# A helical minibinder on a NUDIX hydrolase

The surface we are covering belongs to a NUDIX hydrolase from the Rhizobium/Agrobacterium group. It spans strands, loops and flanking helices, and it mixes positively charged arginines with leucines and aromatic rings. An 82-residue minibinder lies across it.

Target sequence: MTSLTLADRLAVGSSRRASKIQYGAVPYQMIEGRCAFLLITSRRTGRWIFPKGSPIEGLTPQETAAREAFEEAGVEGYVHPQSVGSYRTVKQLLRRTILNVEVFPLKVERQLEEWPEIGQRYRHWVMLKEAKRLLSDRGAIAMAEAVERLVASRASPR

Starting binder sequence: QESIERIHKKDQLQRMIERGEEALAAGGRQSRAEVEEVLDDAAEVLEDILGPEVIESALSGRDPEADLRVLIEILKEELRKL

Every structure and outcome here comes from computer prediction, with nothing measured at the bench. Each design is built on the best one so far, the baseline, and compared with it. The swaps are always in the binder, and the contact partners named are always the target's.

## The polar faces of helices 1 and 2

We begin with methionine in place of Gln12 and arginine in place of Glu56. Gln12 hydrogen-bonds to the backbone of the target's Thr45 and Gly46, while Glu56 forms a salt bridge with Arg9. The pair is predicted to diminish binding, and no reliable complex emerges. Methionine cannot reproduce those hydrogen bonds, and arginine would face a like charge, so either could be responsible.

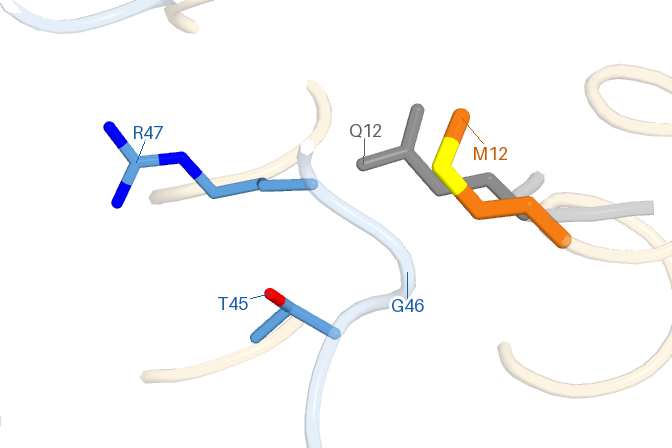
Methionine in place of Gln12 near Thr45, Gly46 and Arg47, with the old side chain gray, the new one orange and the target's residues blue. These views use one predicted model apiece and draw its polar contacts as dashes; the text goes by what most predictions agree on, which may be fewer bonds.

Next come methionine in place of Leu39, phenylalanine in place of Asp40 and tryptophan in place of Asp48. Leu39 rests on the target's Leu94, Asp40 hydrogen-bonds to the backbone of Leu93 and Leu94, and Asp48 engages Arg47 and Ser136. Predicted binding is about unchanged, so we keep the baseline. Met39 has no lasting partner, Phe40 meets Leu10 and Leu94, Trp48 leans on Ser136, and the binder's Glu44 gains a hydrogen bond to Thr45. These gains may offset the lost bonds.

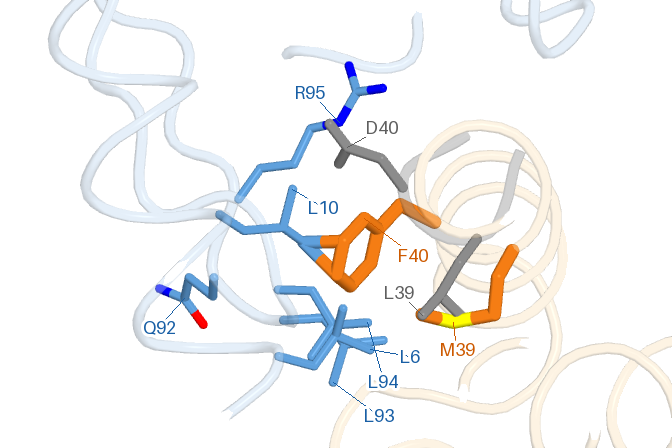
Phenylalanine in place of Asp40 and methionine in place of Leu39, near Leu10 and the stretch from Gln92 to Arg95.

Now take glutamate in place of Asp11, which hydrogen-bonds to the target's Tyr122, and proline in place of Asp41, which pairs with Arg44 and touches Thr45. This design is predicted to diminish binding sharply, and its position on the target is uncertain. Proline removes a salt bridge and tends to disrupt a helix, while the longer glutamate may overshoot Tyr122.

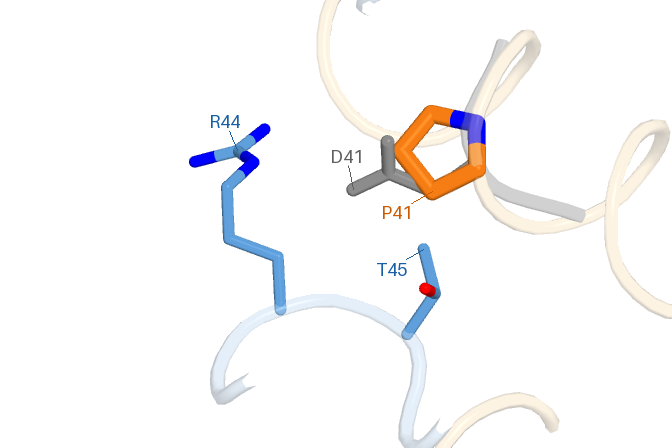
Proline in place of Asp41, overlaid on the baseline pose beside Arg44 and Thr45.

## Helix 3 and its neighbors

Suppose we put asparagine in place of Asp11, the partner of Tyr122, and tyrosine in place of Ile55, which only grazes the target's Leu6. The model predicts greatly diminished binding and cannot settle on a pose. The hydrogen bond may need a charged acceptor, or the ring may be too bulky for position 55.

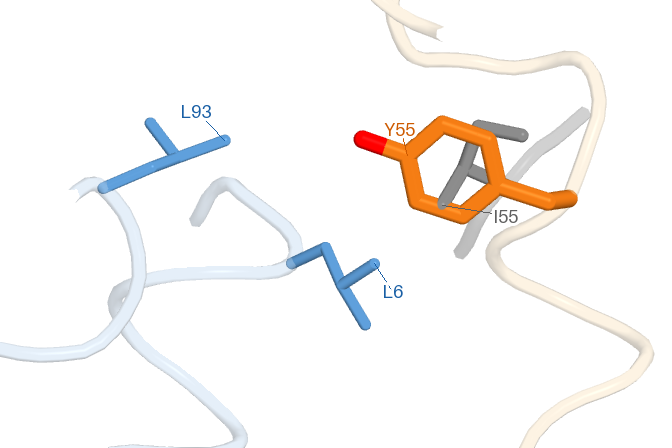
Tyrosine in place of Ile55, overlaid on the baseline pose near Leu6 and Leu93.

Another design has phenylalanine in place of Ile55, again by Leu6, and lysine in place of Arg19, which hydrogen-bonds to the backbone of the target's Arg44. Here too, the swaps are predicted to diminish binding severely. With no trustworthy structure, we can only infer that lysine lacks arginine's reach, or that position 55 accommodates rings poorly.

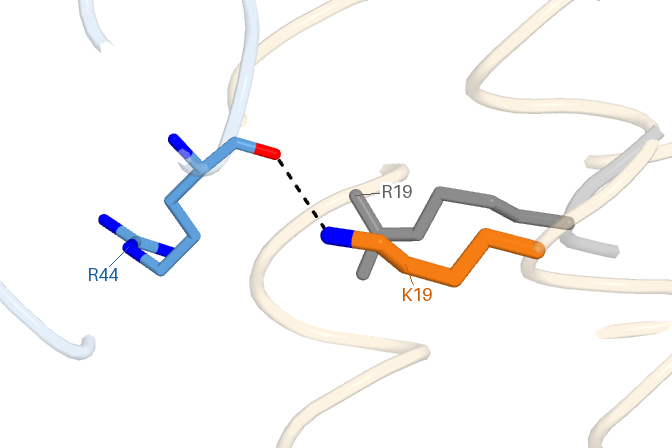
Lysine in place of Arg19, beside the target's Arg44.

The binder's Glu5 forms a salt bridge with Arg133 and lies against Leu134, whereas its loop residue Gly61 has no regular partner. We try lysine in place of Glu5 and tryptophan in place of Gly61. Computed binding is much diminished, with no dependable pose. Charge reversal beside Arg133 is a likely cause, though the loop may also need glycine's flexibility.

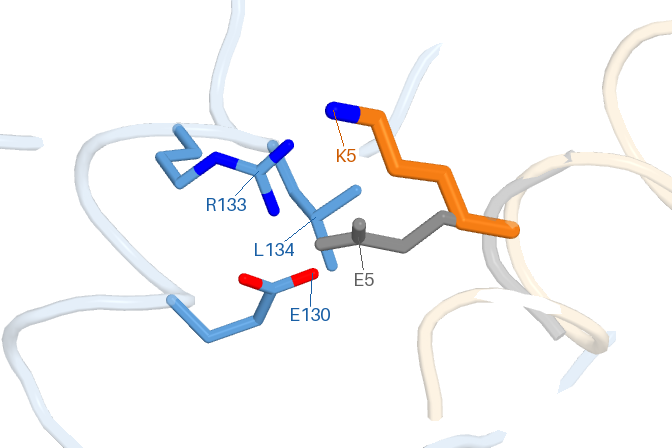
Lysine in place of Glu5, near Glu130, Arg133 and Leu134.

## Helix 2 along the target's loops

Here we have proline in place of Asp40, which holds the backbone of Leu93 and Leu94, and isoleucine in place of Val45, which sits against the target's Thr45. Together they are predicted to diminish binding heavily, leaving the binder without a clear placement. Phenylalanine was tolerated at 40 in another combination, so I suspect helix distortion or crowding by isoleucine more than the missing acid.

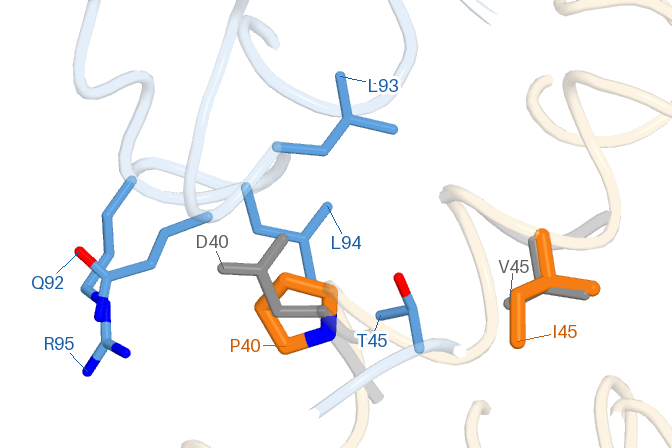
Proline in place of Asp40 and isoleucine in place of Val45, overlaid on the baseline pose near Thr45, Leu93 and Leu94.

The next design uses valine in place of Ile4, threonine in place of Ala43 and aspartate in place of Glu47. Ile4 contacts the target's His124, Ala43 brushes Leu93 and Leu94, and Glu47 lies on Leu93. Diminished binding is the prediction, and the pose is unresolved. The shorter side chains may fall short of their partners, and threonine suits a helix less well than alanine.

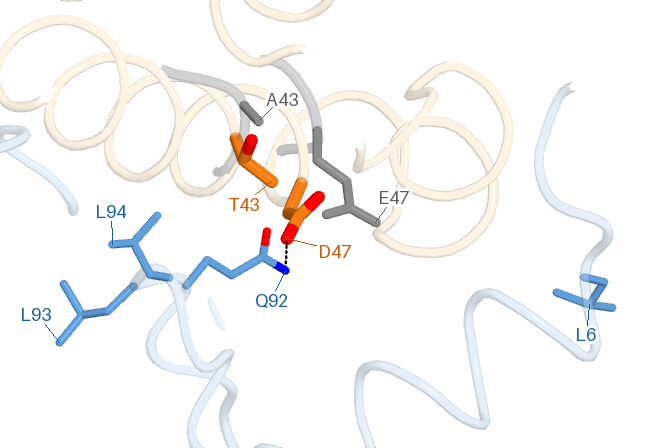
Threonine in place of Ala43 and aspartate in place of Glu47, near Leu6, Gln92, Leu93 and Leu94.

What about glutamate in place of Asp41 and leucine in place of Asp48? These aspartates form salt bridges with the target's Arg44 and Arg47, respectively. The combination is predicted to diminish binding steeply and gives no credible complex. Since an earlier design gave up Asp48 without a net cost, suspicion leans toward position 41, where length may matter as well as charge.

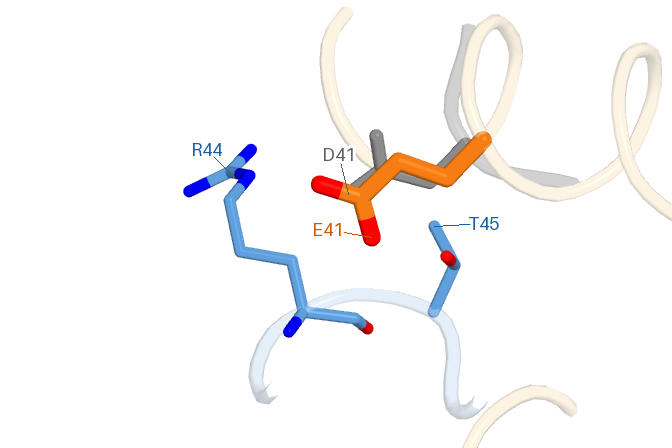
Glutamate in place of Asp41, overlaid on the baseline pose beside Arg44 and Thr45.

We then combine glutamate in place of Asp11, proline in place of Ala42 and proline in place of Ile55. Asp11 bonds to Tyr122, Ala42 makes no consistent contact, and Ile55 skims Leu6. Binding is expected to diminish drastically, and the model finds no convincing fit. Prolines within helices 2 and 3 could damage the fold, so we learn little about glutamate itself.

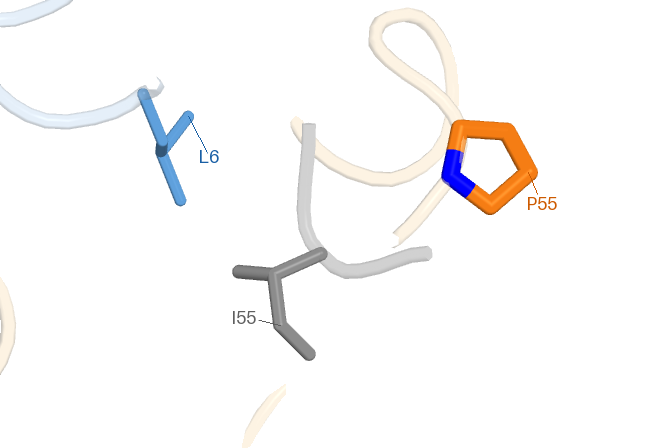
Proline in place of Ile55, overlaid on the baseline pose near Leu6.

## The ends of the interface

Consider tyrosine in place of His8, which lies against the target's Trp48 and Tyr122, and tyrosine in place of Pro52, which has no stable contact. This design is predicted to boost binding, and it becomes the baseline. Tyr8 keeps the same aromatic partners, Tyr52 reaches Leu6, and the binder's Glu44 hydrogen-bonds to Thr45. The larger rings probably bury more nonpolar surface, though we cannot divide the credit.

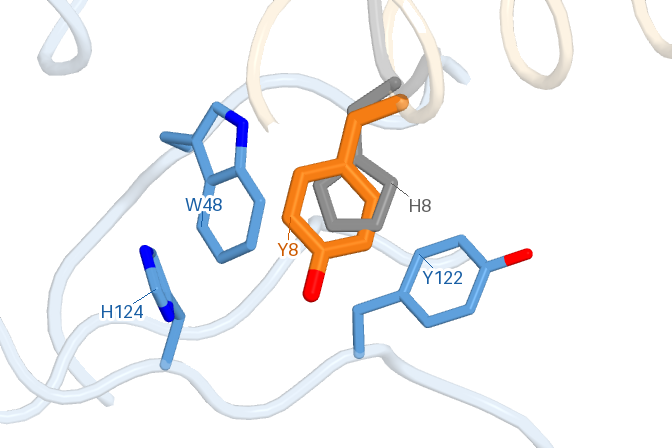
Tyrosine in place of His8, among Trp48, Tyr122 and His124.

To that we add arginine in place of Glu2, which has no steady partner, and tyrosine in place of Ile4, which touches the target's His124. The prediction is a further boost to binding, and both swaps carry forward. Arg2 forms a salt bridge with Glu130, despite the nearby positive Arg133, and Tyr4 sets its ring against His124. Either may outweigh the contacts with Leu94 that the binder's Ala43 and Leu59 lose.

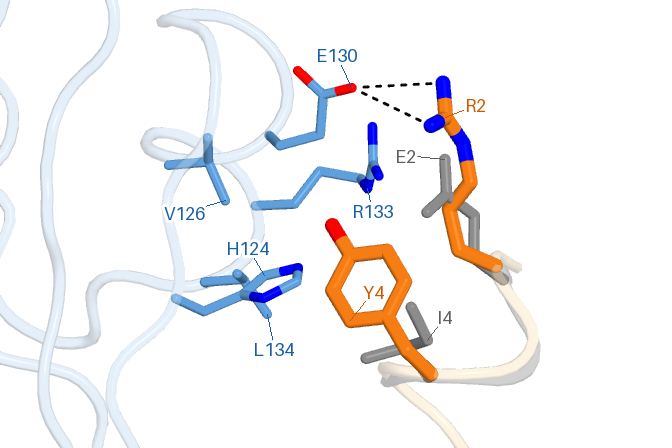
Tyrosine in place of Ile4 and arginine in place of Glu2, near His124, Glu130 and Arg133.

## Where helices 2 and 3 meet the target

In this baseline, Glu47 just reaches the target's Thr5 and Leu6, while Asp48 bonds to Arg47 and Ser136. We try methionine in place of Glu47 and glutamate in place of Asp48. Modelled binding holds about level, and neither swap is kept. Met47 settles on Leu93, and Glu48 preserves the aspartate's bonds. Losses elsewhere, including the hydrogen bond from Gln12 to the target's Gly46, may cancel any gain.

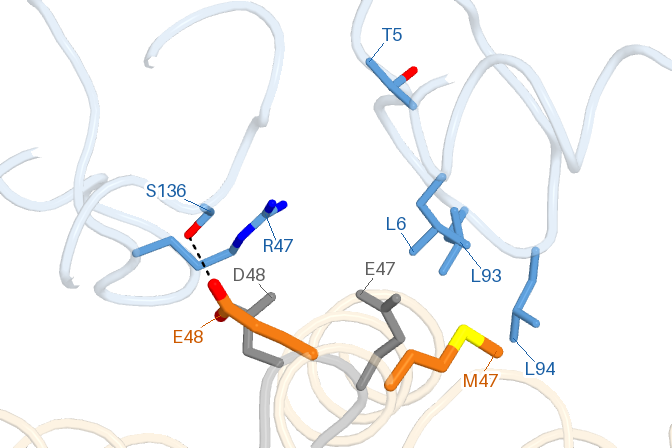
Glutamate in place of Asp48 and methionine in place of Glu47, near Leu6, Arg47, Leu93 and Ser136.

Glutamate in place of Asp48 comes up again, now with isoleucine in place of Tyr52. The aspartate engages Arg47 and Ser136, and the tyrosine covers Leu6 and Arg9. Little change in binding is predicted, so the baseline stands. Glu48 touches Arg47 without a salt bridge, Ile52 barely reaches Leu93, and the binder's Ala43 regains Leu94. These contacts do not readily explain the even result.

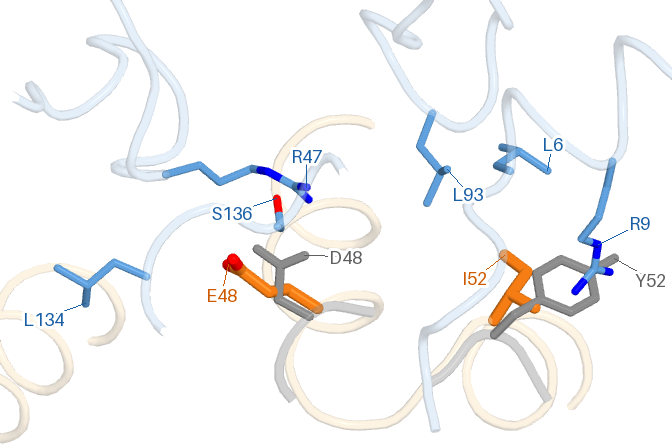
Isoleucine in place of Tyr52 and glutamate in place of Asp48, near Leu6, Arg9, Arg47 and Leu93.

Now we introduce leucine in place of Glu36, lysine in place of Glu44 and methionine in place of Glu56. Glu36 grazes the target's Leu94, and Glu56 has no persistent contact in this baseline. Glu44 hydrogen-bonds to Thr45, pairs with Arg47 and touches Leu93. The set is predicted to boost binding greatly, giving us a new baseline.

Lys44 still touches Leu93 and now hydrogen-bonds to the backbone of Val90 and Lys91, although it sits near the positive Arg47. Met56 covers Leu94, as the binder's Ala43 and Leu59 do once more, while Leu36 only brushes Arg95. The backbone bonds and nonpolar packing plausibly outweigh the repulsion, but no swap is tested alone.

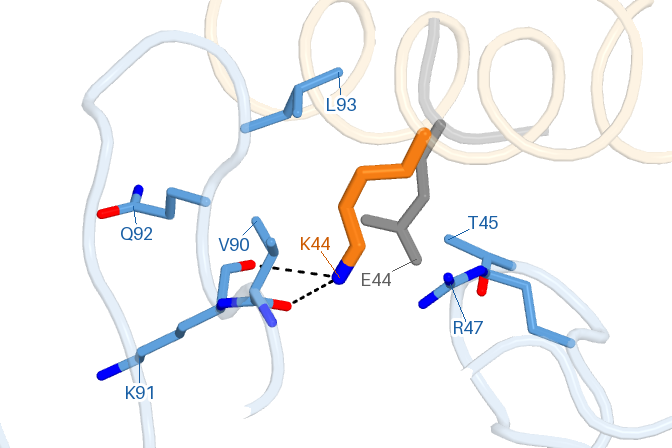
Lysine in place of Glu44, near Arg47, Val90, Lys91 and Leu93.

From there we try glycine in place of Arg2, now near the target's Arg133 without its salt bridge, and glutamine in place of Asp41, which holds Arg44 and Thr45. The swaps are predicted to diminish binding markedly, and no secure pose is found. Glycine may loosen helix 1, but every replacement of Asp41 has accompanied a large drop, suggesting that a short acid matters there.

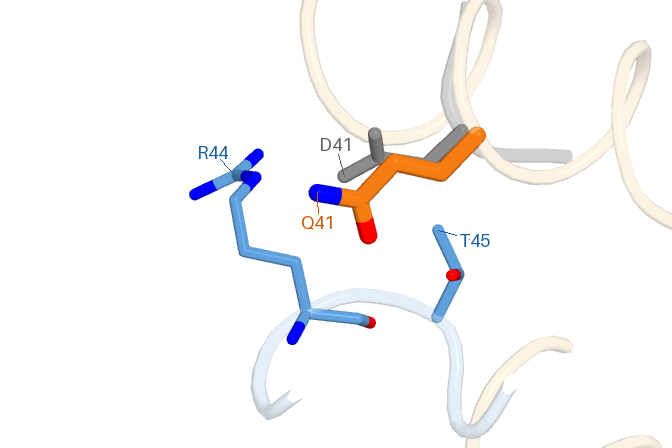
Glutamine in place of Asp41, overlaid on the baseline pose beside Arg44 and Thr45.

Take next glutamate in place of Asp40 and glutamate in place of Lys44. Asp40 bonds to the backbone of Leu93 and Leu94, and Lys44 to that of Val90 and Lys91. We get a large predicted fall in binding, with the placement in doubt. Glutamate cannot donate lysine's hydrogen bonds, and at 40 it may be too long for aspartate's geometry. Earlier baselines docked with Glu44, so that reversal may not be the whole explanation.

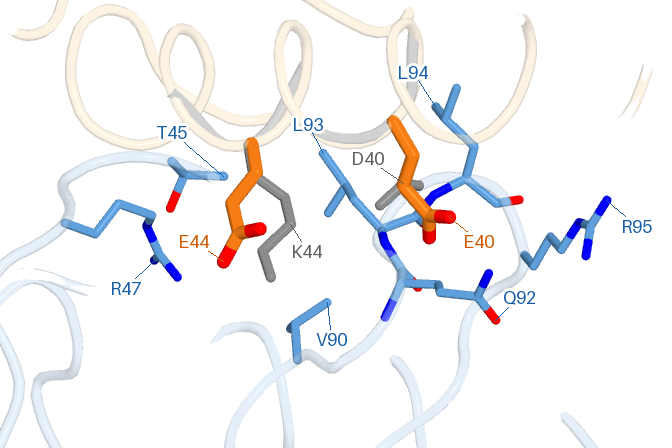
Glutamate in place of both Asp40 and Lys44, overlaid on the baseline pose near Arg47, Val90, Leu93 and Leu94.

We also try asparagine in place of Asp48, the partner of Arg47 and Ser136, and lysine in place of Tyr52, which now lies against Leu6, Leu10 and Leu93. This is predicted to diminish binding strongly, with no well-defined complex. Both positions have tolerated other residues, so the likelier trouble is a positive charge among the leucines, perhaps compounded by the lost salt bridge.

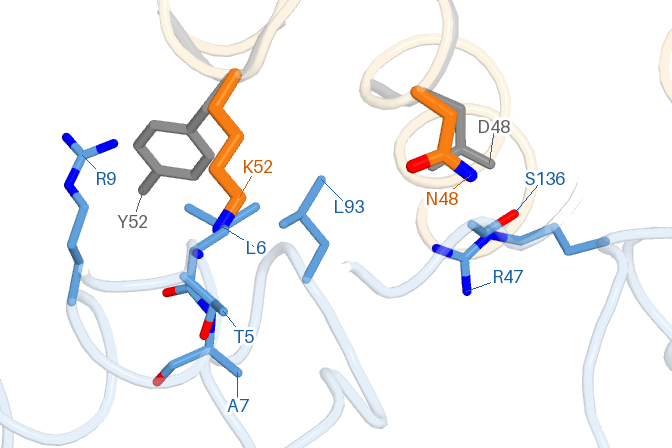
Lysine in place of Tyr52 and asparagine in place of Asp48, overlaid on the baseline pose near Leu6, Arg9, Arg47 and Leu93.

## What this surface asks of a binder

The best design overall carries Arg2, Tyr4, Tyr8, Leu36, Lys44, Tyr52 and Met56. It is predicted to bind far better than the starting binder, with a confidently modelled interface.

Final binder sequence: QRSYERIYKKDQLQRMIERGEEALAAGGRQSRAEVLEVLDDAAKVLEDILGYEVIMSALSGRDPEADLRVLIEILKEELRKL

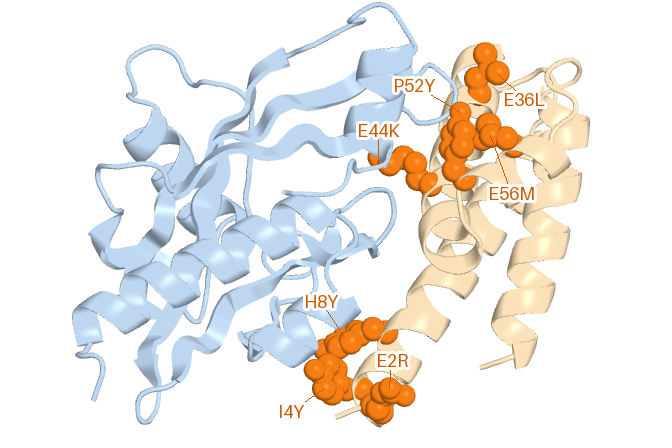
The whole final complex, with the target pale blue, the binder pale orange and the side chains that differ from the start as orange spheres.

Because the swaps come in groups, each preference is an inference. On helix 1, the predictions favor aromatic rings at 4 and 8, facing the target's His124, Trp48 and Tyr122. They also favor keeping Glu5 opposite Arg133, Asp11 opposite Tyr122, and Gln12 and Arg19 as hydrogen-bond partners for the backbone from Arg44 to Gly46.

On helix 2, they favor acids facing the target's Arg44 and Arg47, especially the short Asp41, while position 48 is more forgiving. Asp40 and Lys44 supply hydrogen bonds to the target's backbone between Val90 and Leu94. The target's Leu6, Leu10, Leu93 and Leu94 suit nonpolar cover, provided by the binder's Leu39, Ala43, Tyr52, Met56 and Leu59.

The predictions argue against new prolines within helices, rings at 55, and positive charges at 5, 52 or 56. A like charge nearby can be tolerated, as Lys44 shows, when the side chain also finds backbone to bond with and a leucine to rest on.